Q: The target is a bacterial small CPxCG-related zinc finger protein: MSDMFEVDREIKNTYLKMSIGKNTCPKCNSIFEVSVFNDDFPNRENELVSCPYCSSLVGYVRTSGTVRSYKIN

The starting antibody Fv, numbered sequentially along each chain, is: VH: EVQLVESGGGLVQPGRSLRLSCTASGFIFSDYNMDWVRQAPGKGLEWVAEILPKKINYHTEYAESVKGRFTISRDDSKSIVYLQMNSLRTEDTALYYCTRNPNYNKGSDDHYGMPVWGKGTTVTVSS VL: DIQMTQSPSSVSASVGDRVTITCRASQSISRNLNWYQQKPGKAPKLLIYKASNLDSGVPSRFSGSGSGTDFTLTISSLQPEDFASYFCQQALIIPFTFGGGTKVEME

A: All structures and binding changes here are computed predictions, unconfirmed by measurement.

Q: Gain, loss or no change from heavy-chain N103D and N105T, in CDR-H3?

A: A predicted loss, so the parent sequence stays. Neither antibody has a reliable placement on the target, so contacts cannot explain it.

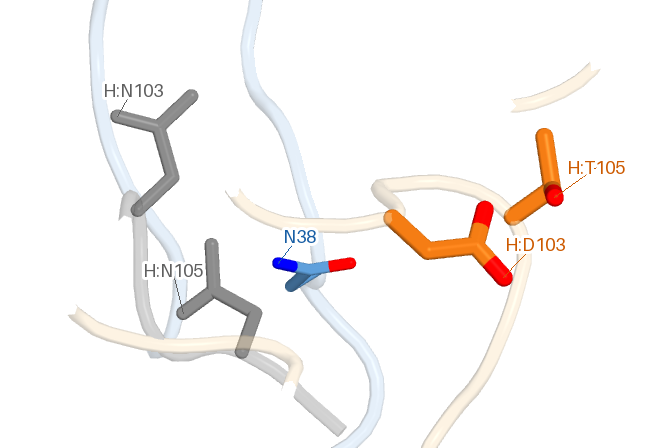
Heavy-chain N103D and N105T near target N38, with the parent overlaid on the new pose (old side chains gray, new orange, target residues blue). In every panel, a dashed line is a polar contact in that particular model; the text goes by what most predictions agree on, which may be fewer bonds.

Q: Are heavy-chain N101S and N103Y, with light-chain L92V and F96Y in CDR-L3, favourable or unfavourable?

A: Unfavourable, as modelled, and they are dropped. The pose remains uncertain.

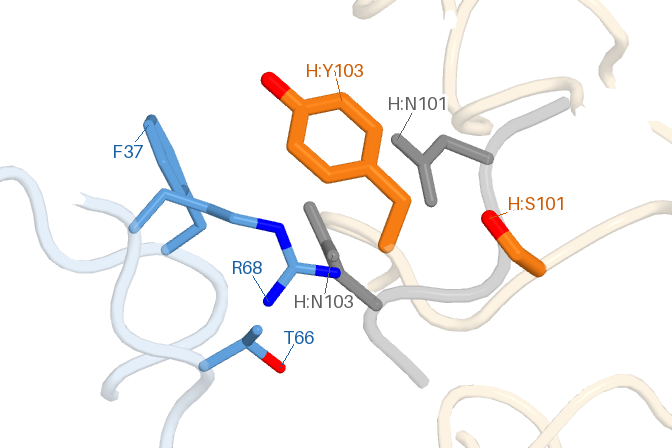
Heavy-chain N101S and N103Y near target F37, T66 and R68.

Q: If the parent sequence acquires heavy-chain P102T and G107S plus light-chain I93V, which way does binding move?

A: Downward, by prediction, with no dependable pose to show why. The parent sequence stands.

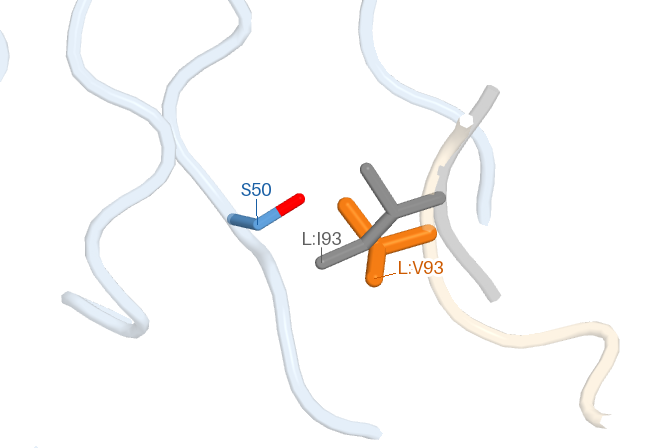
Light-chain I93V near target S50.

Q: Does binding rise after heavy-chain N105H with light-chain Q27T and I93S?

A: No, predicted binding stays about flat and the placement is unresolved. None is kept.

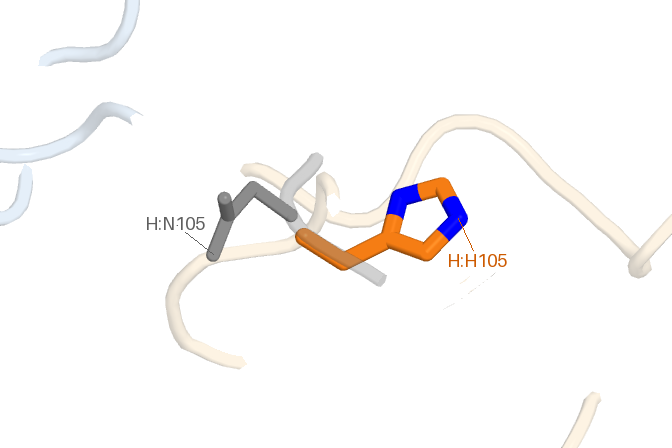
Heavy-chain N105H, with the parent overlaid.

Q: Should heavy-chain N105R and K106G, with light-chain I93V, go into affinity maturation?

A: No; together they seem to undermine predicted binding, again without a trustworthy pose.

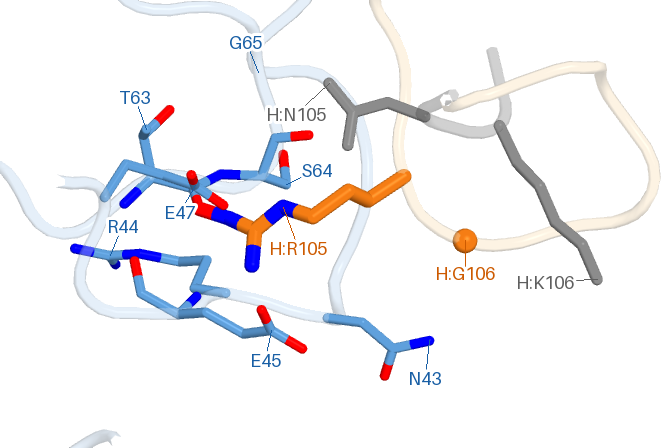
Heavy-chain N105R and K106G near target N43, E45, E47 and S64, with the parent overlaid.

Q: Do heavy-chain K106E and light-chain R31Y, in CDR-L1, cost us anything?

A: Yes, predicted binding drops, so both are discarded. Each removes a positive charge, but the pose is too uncertain to blame that.

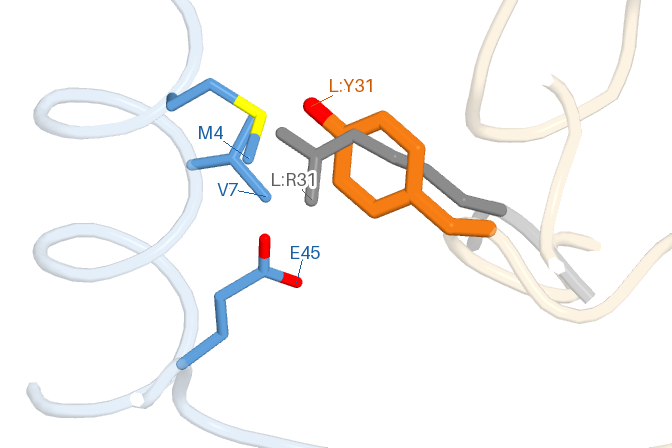
Light-chain R31Y near target M4, V7 and E45.

Q: Gain, loss or no change from heavy-chain N103S and N105T with light-chain L92I?

A: A predicted gain, and this candidate becomes the parent sequence. A credible pose emerges: heavy-chain S103 hydrogen-bonds backbone to backbone with target N38, which heavy-chain T105 just grazes. Light-chain I92 rests against target L48, and its backbone bonds to target S50. A small serine and a branched hydrophobe may help the loops settle, though no swap earns sole credit.

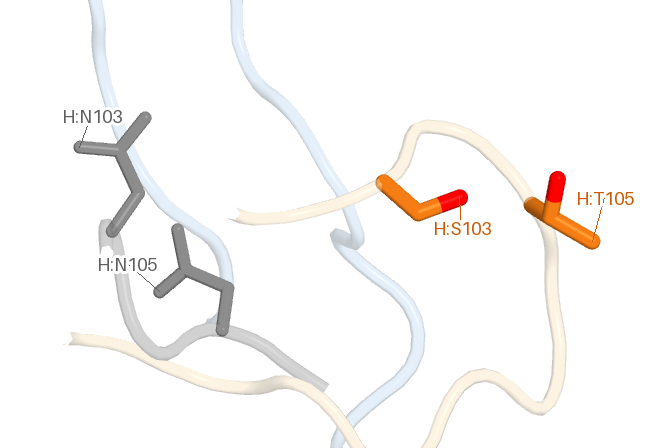
Heavy-chain N103S and N105T, with the parent overlaid.

Q: Heavy-chain N33, in CDR-H1, lies against target F37, and light-chain I93 against target L57. Is N33L plus I93V favourable or unfavourable?

A: Favourable in the prediction, and both carry forward. Heavy-chain L33 contacts target F37 and R68, heavy-chain P53 also meets that phenylalanine, and light-chain V93 retains target L57. Leucine plausibly suits an aromatic neighbour better than polar asparagine does, but the two swaps' effects cannot be separated.

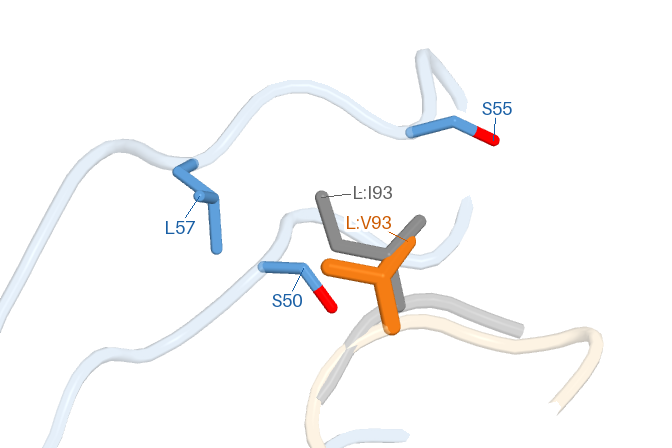
Light-chain I93V near target S50, S55 and L57.

Q: Suppose we add heavy-chain F29L, T105K, K106G and P115D. T105 grazes target N38, and the other three lack lasting target contacts. Which way does binding move?

A: Sharply upward, by prediction, and all four join the parent sequence. The pose shifts. Heavy-chain K105 lies along target N43, E45 and S64, forming a salt bridge with the glutamate and a backbone-to-backbone hydrogen bond with the serine. Heavy-chain G106 brushes target F41, while heavy-chain L29 and D115 make no stable contact.

Heavy-chain L33 and S103 pick up target T66, and heavy-chain K55 hydrogen-bonds to target N38, though heavy-chain I56 leaves target Y70. Charge pairing, perhaps eased by the flexible glycine, is a likely contributor, although no swap is isolated.

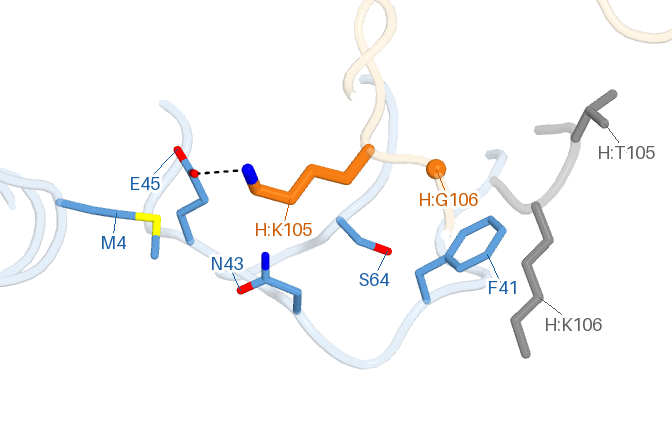
Heavy-chain T105K and K106G near target F41, N43, E45 and S64, with the parent overlaid.

Q: Heavy-chain N101 and G107 only skim target R68 and F41, respectively. Does binding rise after N101Q and G107F?

A: No, predicted binding falls steeply, and the parent sequence stays. Heavy-chain Q101 still only skims target R68, while heavy-chain F107 meets target P42 and N43. Other contacts form too, but heavy-chain L33 loses target T66, and both it and heavy-chain L52 lose target R68. The added bulk may pry those leucines away.

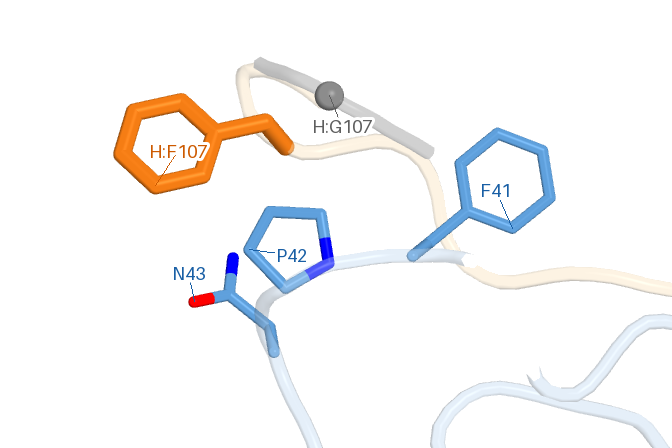
Heavy-chain G107F near target F41, P42 and N43.

Q: Heavy-chain G106 brushes target F41, and heavy-chain Y112 hydrogen-bonds to target E47. Should G106R and Y112F go into affinity maturation?

A: No; they seem to undermine predicted binding severely. Heavy-chain R106 leans on target F41 and heavy-chain K105 gains a salt bridge to target E47, but heavy-chain F112 lacks the hydroxyl that bonded that glutamate. Heavy-chain K55 also loses its bond to target N38. The missing hydroxyl, the lost glycine flexibility or both could be responsible.

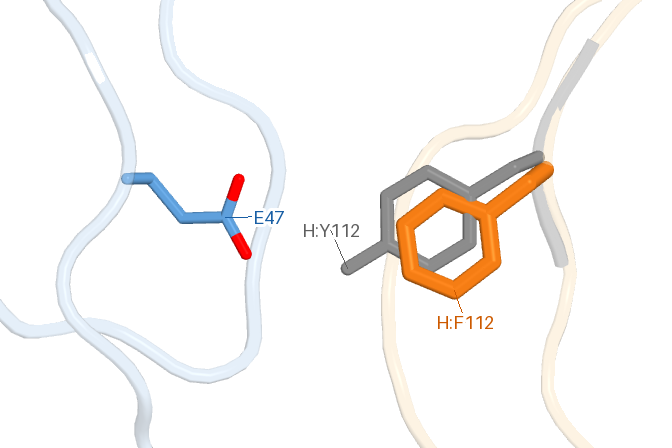
Heavy-chain Y112F near target E47.

Q: Heavy-chain K55 contacts target F37 and N38, and heavy-chain K105 holds target N43, E45 and S64. Do K55Y and K105Y cost us anything?

A: Yes, a great deal of predicted binding, so neither is kept. In a shifted pose, heavy-chain Y55 keeps target F37 but loses the hydrogen bond, and heavy-chain Y105 scarcely reaches target D40. Rigid, neutral tyrosine probably cannot reproduce the lysines' polar links, including the salt bridge to target E45.

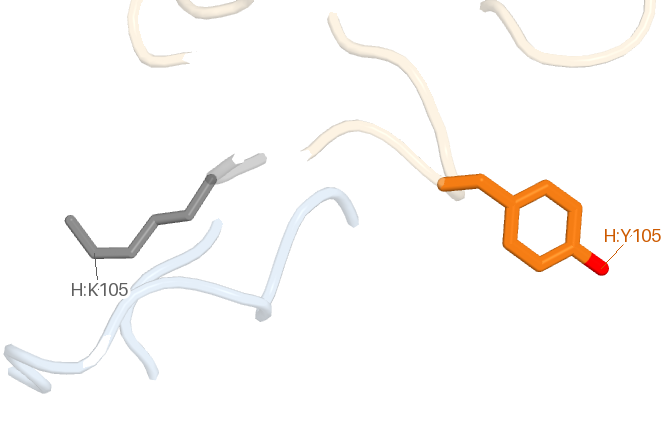
Heavy-chain K105Y, with the parent overlaid.

Q: In CDR-H2, heavy-chain E50 forms a salt bridge with target R68, heavy-chain L52 contacts target F37 and R68, and heavy-chain H59 meets target Y70. Light-chain V93 touches target S55. Gain, loss or no change from heavy-chain E50W, L52Y and H59E with light-chain V93Q?

A: A large predicted loss, and the candidate is dropped. It has no reliable pose, so the cause is uncertain. Removing target R68's charge partner while crowding it with aromatic rings is one possibility.

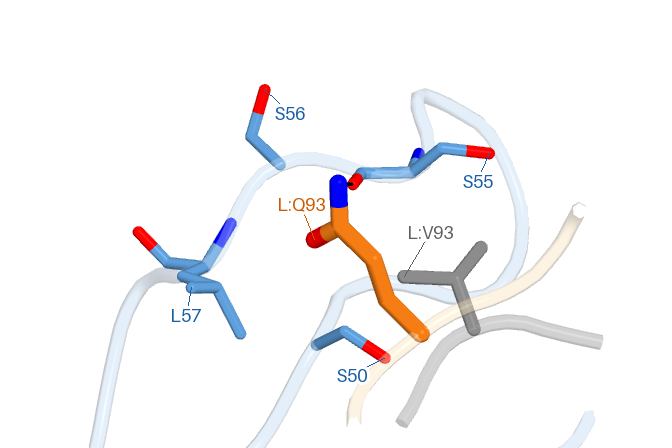
Light-chain V93Q near target S50, S55, S56 and L57.

Q: Heavy-chain L33 contacts target F37, T66 and R68, heavy-chain K105 holds target N43, E45 and S64, and heavy-chain G106 brushes target F41. Are L33F, K105Q and G106R favourable or unfavourable?

A: Strongly unfavourable, as modelled, so the parent sequence stands. The pose shifts: heavy-chain F33 loses target T66, heavy-chain Q105 moves to target F41, and heavy-chain Y112 loses its bond to target E47. Heavy-chain R106 forms salt bridges with target E45 and E47, which suggests that relocating the charge cannot make up for a disturbed fit.

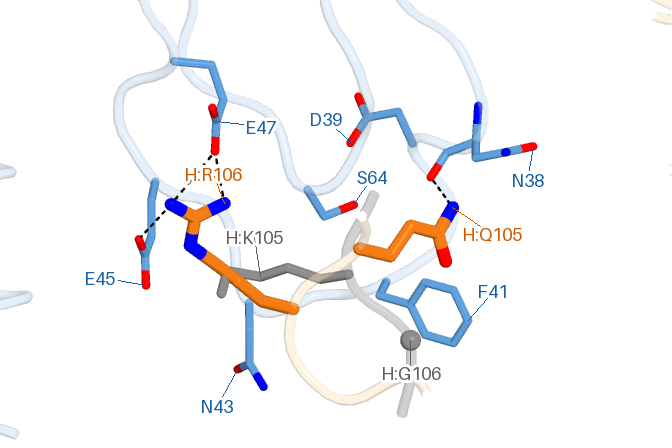
Heavy-chain K105Q and G106R near target F41, N43, E45, E47 and S64.

Q: Heavy-chain G107 lightly touches target F41, as light-chain S28 does target L57. If we add G107L and S28W, which way does binding move?

A: Downward, by prediction, so neither is adopted. Heavy-chain L107 engages target F41, P42 and N43, and light-chain W28 lies against target E10, I11 and Y15. However, hydrogen bonds to target N38, S50 and S55 disappear, which may outweigh the extra packing.

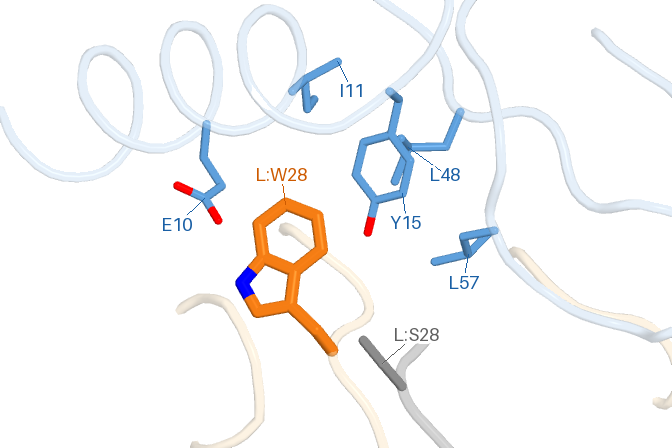
Light-chain S28W near target E10, I11, Y15, L48 and L57.

Q: Which candidate is best overall?

A: The one with heavy-chain F29L, N33L, N103S, N105K, K106G and P115D, plus light-chain L92I and I93V. It is predicted to bind far better than the start: VH: EVQLVESGGGLVQPGRSLRLSCTASGFILSDYLMDWVRQAPGKGLEWVAEILPKKINYHTEYAESVKGRFTISRDDSKSIVYLQMNSLRTEDTALYYCTRNPSYKGGSDDHYGMDVWGKGTTVTVSS VL: DIQMTQSPSSVSASVGDRVTITCRASQSISRNLNWYQQKPGKAPKLLIYKASNLDSGVPSRFSGSGSGTDFTLTISSLQPEDFASYFCQQAIVIPFTFGGGTKVEME

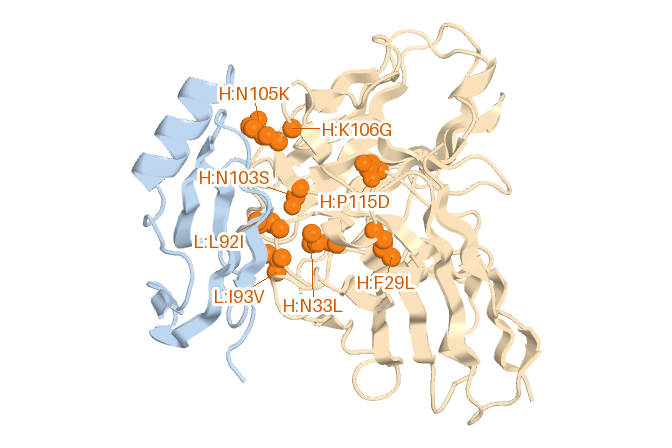
The final complex, with the target pale blue, the binder pale orange and side chains that differ from the start as orange spheres.

Q: What does this target want from a binder?

A: The predictions favour medium-sized hydrophobes around target F37 and R68, notably heavy-chain L33 and L52, with acidic heavy-chain E50 pairing with the arginine. At target E45 and E47, they favour positive charges and a hydroxyl, supplied by heavy-chain K105, light-chain K50 and heavy-chain Y112. Small, polar heavy-chain S103 bonds to target T66, heavy-chain K55 bonds to target N38, and aliphatic light-chain I92 covers target L48 and L57.

They disfavour candidates that enlarge heavy-chain G106 or G107, put aromatic rings at heavy-chain 33, 50 or 52, or remove those polar partners, even when new contacts appear. Because every candidate combines swaps, these preferences for individual positions remain inferences.